Target, the Brassica protein BnaC03g49230D (possibly one domain of it): MGANINWKKHVWNLDCAPKVKHFSWKVLKRALPVGERLVERHINADPKCKRCGENESITHLLFHCQFAQKVWLLAPFVTDVDFRGIIDLLASWPSLCSQKCSPPTGISSGALFPWILWVLWKARNKFVFEGFSATPEDTLSSAIGLAREWSTSSKPDQMQLGAKMLMLQD

Starting antibody Fv: VH: QVQLQQSGAELVKPGASVKISCKASGVDFTEDDMNWVKQRPGKGLEWIGQIDPERGYTNYNGKFKGKATLTADKSSSTAYMQLSSLSSEDSAVYFCARESDDDILFALAYWGQGTSVTVSS VL: DIQMTQTTSSLSASLGDRVTISCRASQDIDSDLNWYQQKPDGTVKLLIYYASTLQSGVPSRFSGSGSGTDYSLTISNLEQEDIATYFCQQDEDYPLTFGGGTKLEIK

Here is the predicted structure of the unmutated complex.
């Protein structure tokens, strides 16, 4: 029995771009233990992870792979959360949504982790398809940068005001 | 062996509604989103929206909110799209399309044969 | 919305030719670009995803390239069965959007 996700709160109200919300939804949808012993889904479909050779499930890609673990370990969360031990993503998701970032980052609670998931996905694709090996440090920096840029530009409906006014109201 | 079988051509009057079906076989219907795409004669392709067949969640192109309604019936492995308040601009071929079996990709790997809808008096 | 532009609406080539079809996005789509083939009978199939990865069962004479805003599909050694309209499509952001298509004909 999986955890009860509040889809509106935990996915659709995330403080991130619509594409990242939908990526998060697809991650959760595919990670849900919906009759995993009763439903024939991806029986032997998971390819080997190009980084480490283990089966590349969605939870491996985002959390268990050594690369992902390094990114999560570097992340500037206030509390020490062991992201390496995430086994049931659905059960862990509310905790991820409530993670607070260190005050110097300027990133609100729950606003960083969806960008970390997104950049882990993008880094995996660049590695697999383009041969580009990003470092965990640069990958995390990208997530932080994207989260900040999204926060400062989250008021696009004030187009008659200059962009600098929107940034000052951050 | 994945197949998406769509319902047959429709000739309908302006102002009416039509409901197009897309039956999936050779795949677990509930695993991936079903997408719908519009192609008018001489025009490109327009994405209408998608539905999660397991949970009924939908994501629409804003152009089609209020025009298209997506539903799914898990027991028959069939997705549906209803088009309302039909006008001549709705005359088109409509495709259902399904994402890749690789759950972490968004590409539309499988396509139905298309359903022609003609709106005329 | 991200606009996808295929400036060449039709293209004629001879059997055995190498042809290249271009696609431009209105903003960086980070290689989240797919190519589809629509045969004259209207059937559509996925050829390439993530800019350059061949879908299973697609002949190796098809290849994709590009990054950022500029992408291309290349068909080497053109065959009769390649007569079709080719569409690019981005899946970087919603709504998903397609290029206008490039119709390929044999001289």

The site is largely helical and rich in positive charge. Target residues K26, K29, R30, K122 and K126 meet acidic antibody side chains, while F23, W25, W121 and F129 offer aromatic surfaces for packing. Antibody residues carry the label HC (heavy chain) or LC (light chain), and unlabelled residues belong to the target. Numbering is sequential along each chain.

The structures and effects on binding described here are a prediction model's plausible guesses, not measurements. Each mutant is built on, and compared with, the best design so far, called the template.

LC D30N changes a CDR-L1 aspartate that rests against K122 and forms salt bridges with K122 and K126. The swap is predicted to be neutral. Asparagine keeps the shape but not the charge, and only grazes K122, K126 and E130. The lost bridges may be dispensable because LC D32 and LC E92 also pair with K122.

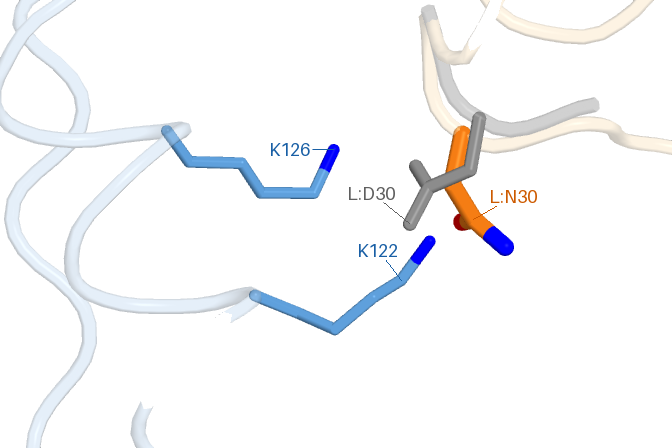
LC D30N beside K122 and K126, with the old side chain in gray, the new one in orange and target residues in blue. Throughout, dashed lines are the polar contacts of just the one model drawn; a bond that most other predictions lack is treated as absent in the text.

HC E31Y replaces a CDR-H1 glutamate that packs and pairs with R41, and LC Y94N replaces a CDR-L3 tyrosine lying against H22. Predicted affinity is essentially unchanged. The new tyrosine packs on R37 and R41 and hydrogen-bonds to R37, while the asparagine both touches and hydrogen-bonds to H22. The new contacts may simply compensate for the old.

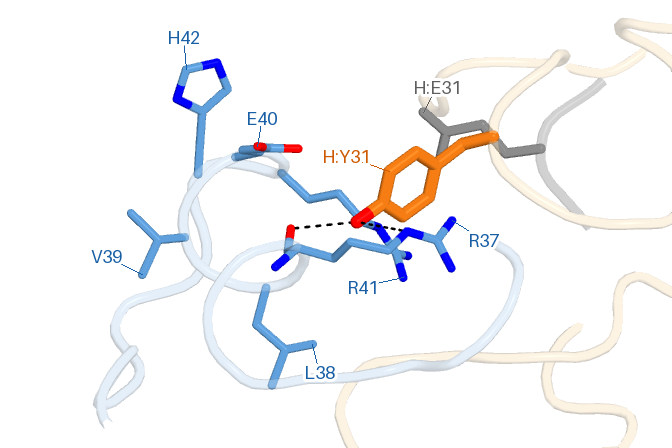
HC E31Y with the target stretch from R37 to H42.

HC D32G removes a CDR-H1 salt bridge to R30, and LC D93G removes a CDR-L3 side chain that brushes K19. This mutant is expected to be a weaker binder. It has no reliable modelled pose, so its contacts cannot be read. Glycines could loosen both loops, besides removing charges that suit a basic surface, but neither swap can be singled out.

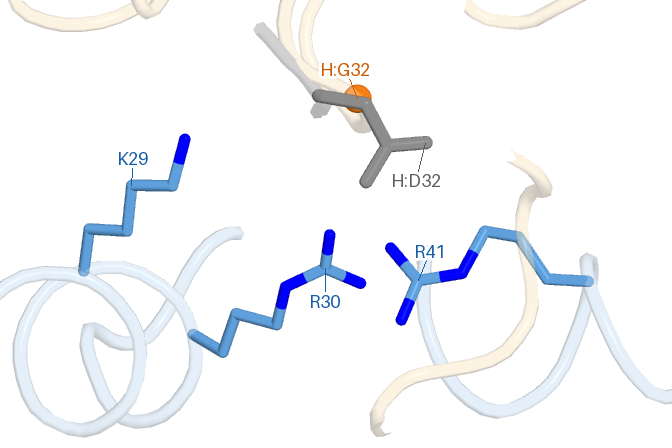
HC D32G with K29, R30 and R41.

HC L105R puts a charge in place of a CDR-H3 leucine that packs on W121, while LC D30Y replaces the aspartate paired with K122 and K126. Together they are predicted to be neutral. The arginine only skims K26 and the tyrosine only skims K122, but HC I104 gains packing on V27. That gain may offset the losses, or the original contacts may contribute little.

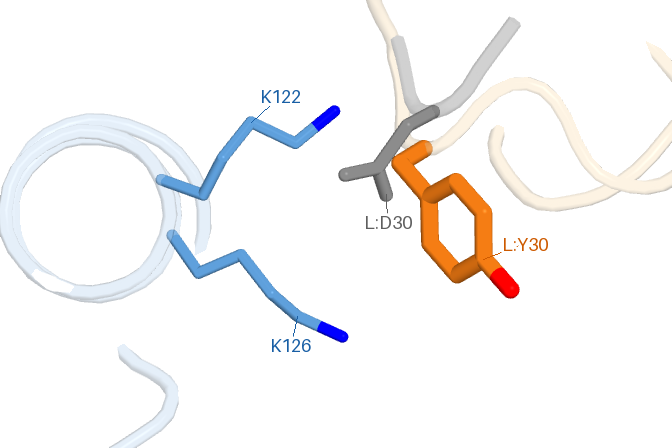
LC D30Y with K122 and K126.

HC E31R, on its own, reverses the charge of the glutamate paired with R41. Predicted affinity increases, and this mutant becomes the template. The arginine makes only glancing contact with K29, R30, L32 and V34, and LC S31 loses its hydrogen bond to E130. These contacts do not explain the gain, which runs against simple charge matching.

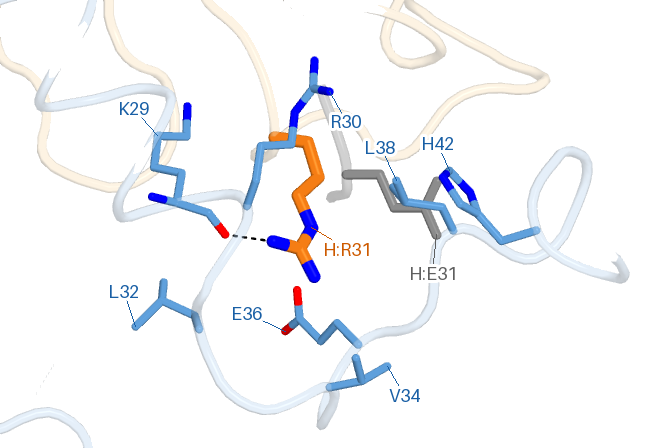
HC E31R with K29, R30, L32, V34 and nearby target residues.

HC D102Y enlarges a CDR-H3 residue that is barely in contact with R30. No appreciable change in affinity is expected. The tyrosine comes near R30, E56, I58, W121 and R124 without settling against any of them. A large ring probably needs a close fit to be useful.

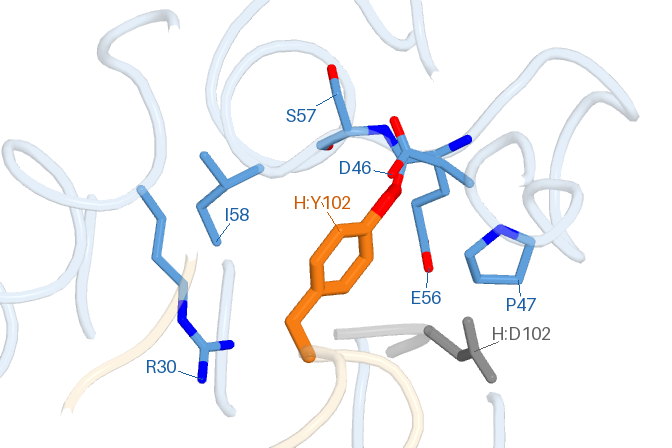
HC D102Y with R30, E56 and I58, the old binder being laid onto the new pose.

HC G26S adds a small side chain at a CDR-H1 position with no lasting target contact. The swap is predicted to be neutral. Serine also stays clear of the target, the likely reason it matters little, although HC R31 now lies close to the like-charged R30.

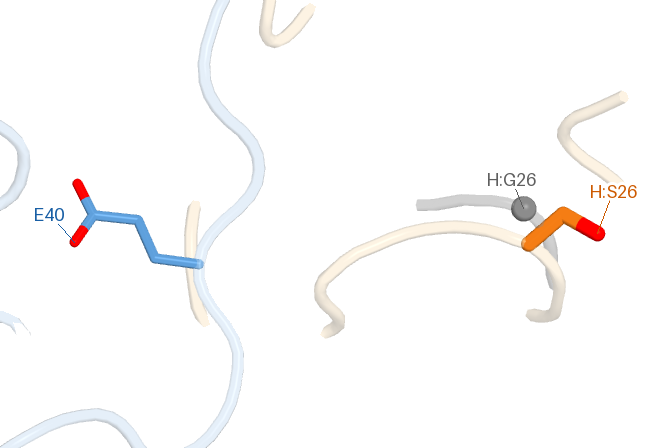
HC G26S with target residue E40.

HC D32N takes the charge from the aspartate paired with R30. The mutant is expected to bind about as well as the template. The pose shifts, and the asparagine holds no consistent contact. This salt bridge therefore seems dispensable, and its loss alone is unlikely to explain the outcome of the double glycine mutant.

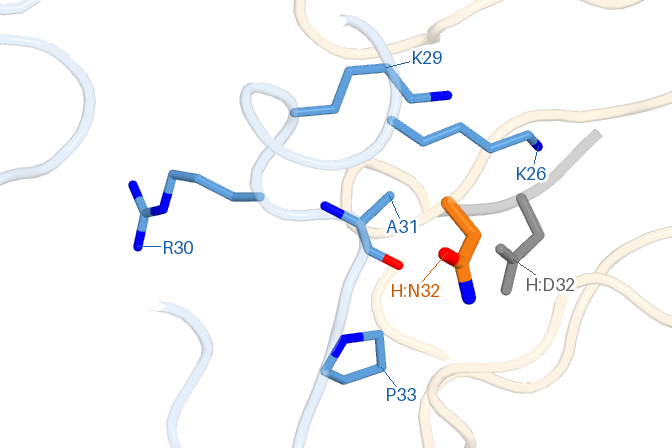
HC D32N with K26, K29 and R30.

LC S52Y places a ring at a CDR-L2 position that has no steady partner on the target. Predicted affinity stays level. The tyrosine packs on E130, but covering a charged, probably exposed side chain may offer little hydrophobic benefit.

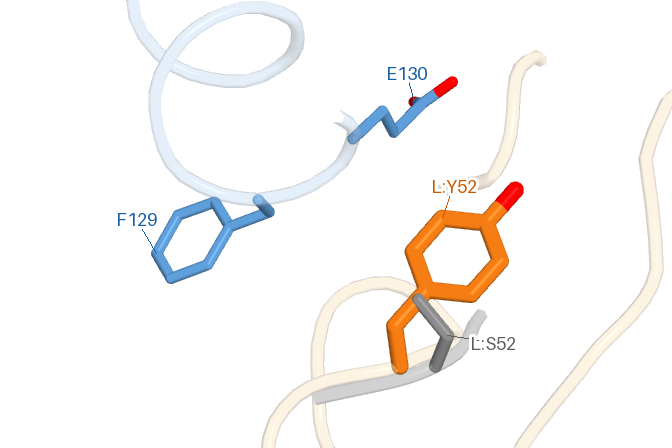
LC S52Y with F129 and E130.

HC D32K reverses the charge opposite R30, and LC D93W puts a bulky ring where aspartate grazes K19. The pair is predicted to be deleterious. The lysine sits near R30, the tryptophan packs on K19, and the pose moves. HC D33 gains a salt bridge to K26 and HC R55 hydrogen-bonds to the backbone of K29 and L32, but HC D52 no longer packs on W25, nor HC F106 on F23. Charge repulsion and lost packing are plausible causes. However, both unfavorable mutants at HC D32 also replace LC D93, which could be the sensitive position.

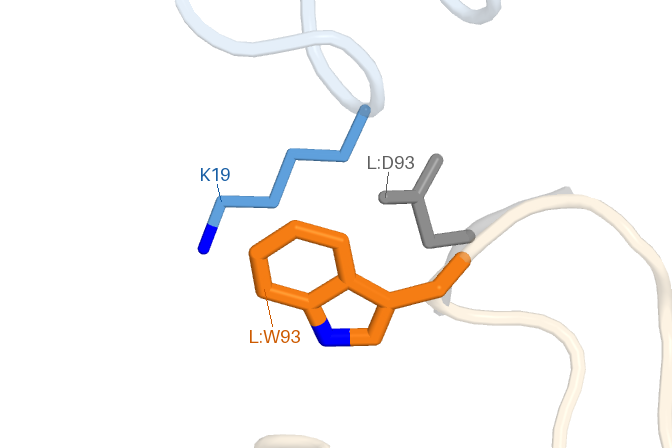
LC D93W with K19, the old binder being laid onto the new pose.

HC D28H changes a CDR-H1 residue without a stable contact, and HC D101L changes a CDR-H3 residue that brushes H42. The combination is expected to leave affinity much as it is. Histidine packs on R37 and leucine on E40, while the HC D33 bridge to K26 and the LC S31 hydrogen bond to E130 reappear. Here too, packing against charged side chains at the margin seems to add little.

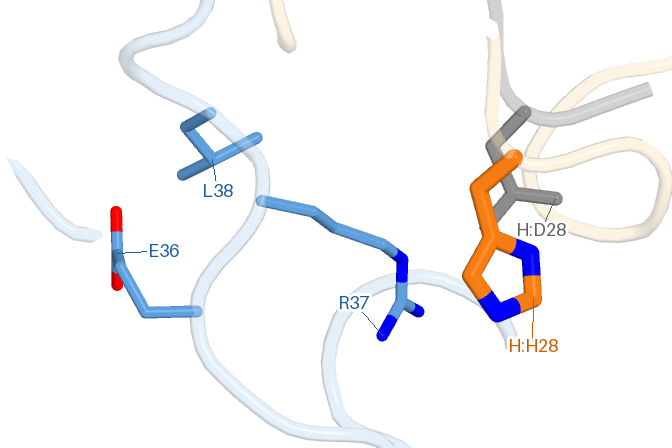
HC D28H with E36, R37 and L38.

HC L105F makes an aromatic residue of the CDR-H3 leucine, which in the current template packs on F129. Predicted affinity increases greatly, and the swap is carried forward. The phenylalanine packs on W121, N125 and F129. As the pose shifts, HC R31 packs on R30 and makes a backbone hydrogen bond with it despite their like charges, while LC Y49 leaves F129 and LC E92 loses a salt bridge to K19. The broad ring probably spans this aromatic helix face better than leucine can. That would fit the earlier tolerance of arginine here, if leucine was making poor use of the surface.

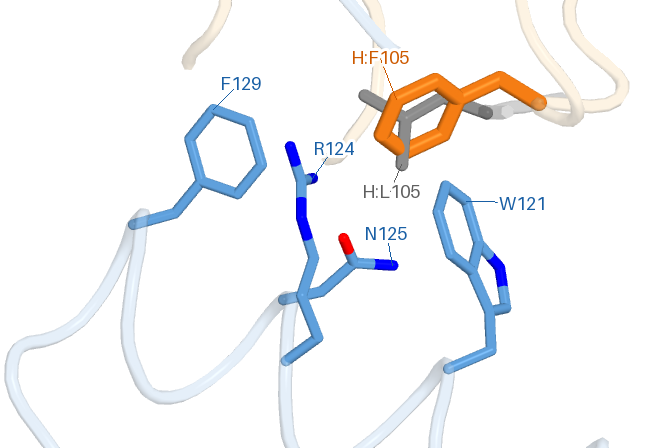
HC L105F with W121, R124, N125 and F129.

HC Q50T shortens a CDR-H2 glutamine that packs on H22. The effect is predicted to be neutral. Threonine hardly reaches H22, HC R31 stops packing on R30, and HC D101 gains a salt bridge to R41. These changes may balance, or the glutamine contact may be a minor one.

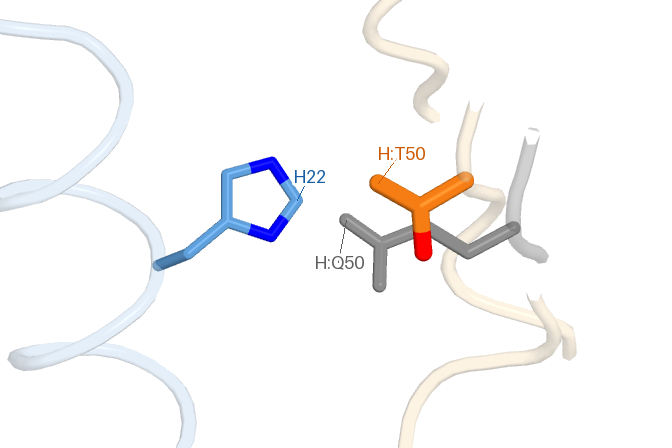
HC Q50T with H22.

HC E99W replaces the glutamate at the base of CDR-H3 that forms a salt bridge with K26. The swap is expected to reduce affinity sharply. Tryptophan packs on W25 and K26, and HC D52 gains a bridge to K29, but HC Q50 loses H22. HC R31 gives up its packing and backbone hydrogen bond with R30 and approaches the like-charged R37. The likely cost is twofold: a central lysine loses a counter-charge, and the bulky ring disturbs neighboring contacts.

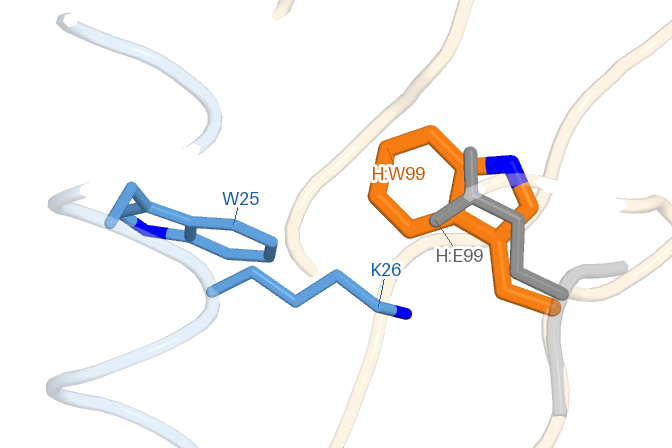
HC E99W with W25 and K26.

HC I104L reshapes a CDR-H3 side chain that packs on F23, K26 and W121, and LC L96Y enlarges a CDR-L3 residue with no persistent target contact. The mutant is expected to be a stronger binder, and both swaps enter the template. Leucine keeps the isoleucine's partners and adds V27, while tyrosine just reaches K19. Branching farther from the backbone may suit this hydrophobic patch, or the tyrosine may support the loops. Neither swap is tested alone, so the credit stays with the pair.

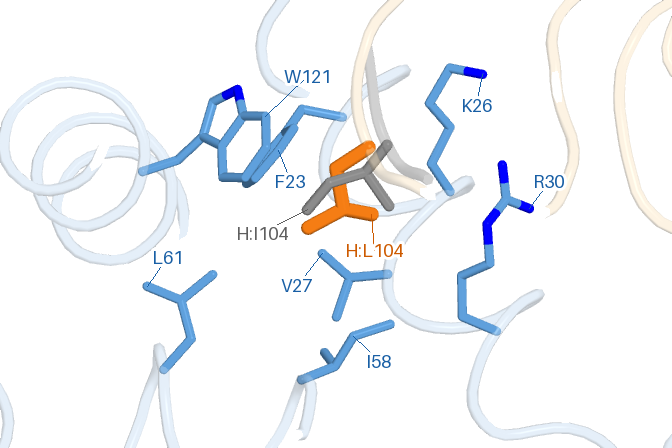
HC I104L with F23, K26, V27, W121 and nearby target residues.

HC D103S changes a CDR-H3 residue that makes a backbone hydrogen bond with R30, and LC E92L removes a CDR-L3 salt bridge to K122. Predicted affinity holds steady. Serine preserves the bond to R30, leucine makes a backbone hydrogen bond with K19, and LC Y96 now packs on K19. Main-chain bonds can survive a change of side chain, and the new K19 contacts may make up for the lost bridge.

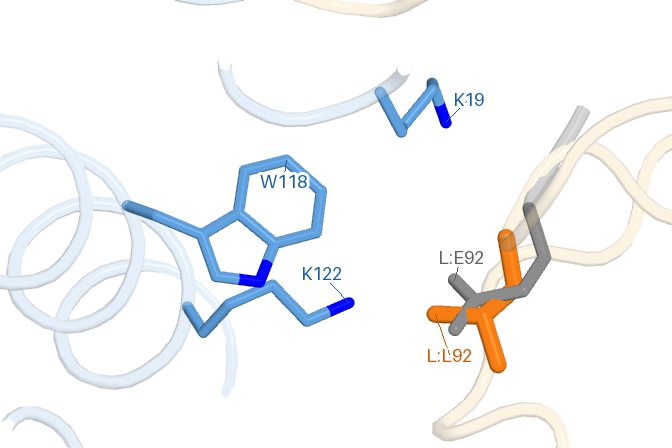
LC E92L with K19, W118 and K122.

The best design overall carries HC E31R, HC I104L, HC L105F and LC L96Y. Its modelled interface is confident, and it is expected to be a far stronger binder than the starting antibody.

Final design: VH: QVQLQQSGAELVKPGASVKISCKASGVDFTRDDMNWVKQRPGKGLEWIGQIDPERGYTNYNGKFKGKATLTADKSSSTAYMQLSSLSSEDSAVYFCARESDDDLFFALAYWGQGTSVTVSS VL: DIQMTQTTSSLSASLGDRVTISCRASQDIDSDLNWYQQKPDGTVKLLIYYASTLQSGVPSRFSGSGSGTDYSLTISNLEQEDIATYFCQQDEDYPYTFGGGTKLEIK

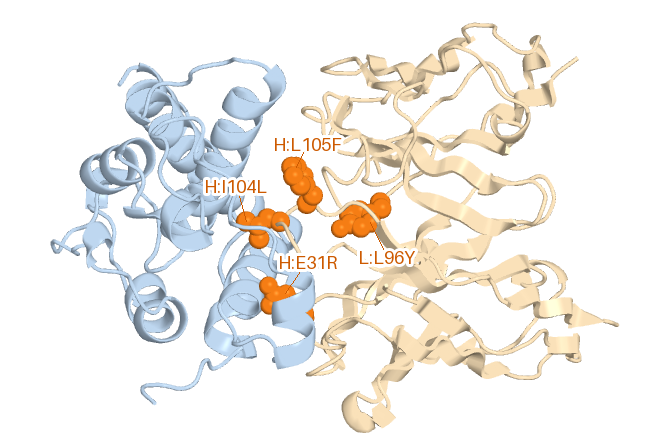
The final complex, with the target in pale blue, the binder in pale orange and side chains that differ from the start as orange spheres.

For this target, the predictions favor a hydrophobic CDR-H3 tip surrounded by acidic and polar groups. The clearest preference is for phenylalanine at HC 105, across W121, N125 and F129. Beside it, HC L104, favored together with LC Y96, covers F23, K26, V27 and W121, and HC F106 lies against K19, H22, F23 and K26. HC E99 supplies a compact counter-charge to K26, while arginine is favored at HC 31 for reasons that remain unclear. Backbone hydrogen bonds hold R30, and LC Y50, never varied, packs on N125 and F129 and hydrogen-bonds to E130.

The predictions argue against a bulky ring in place of HC E99, and against replacing HC D32 and LC D93 together with glycines or with lysine and tryptophan. Some salt bridges, such as those of LC D30, appear expendable, and larger side chains at the margin bring no predicted gain. What the models reward most is a close fit to the target's aromatic surface with the charge pairing at K26 preserved.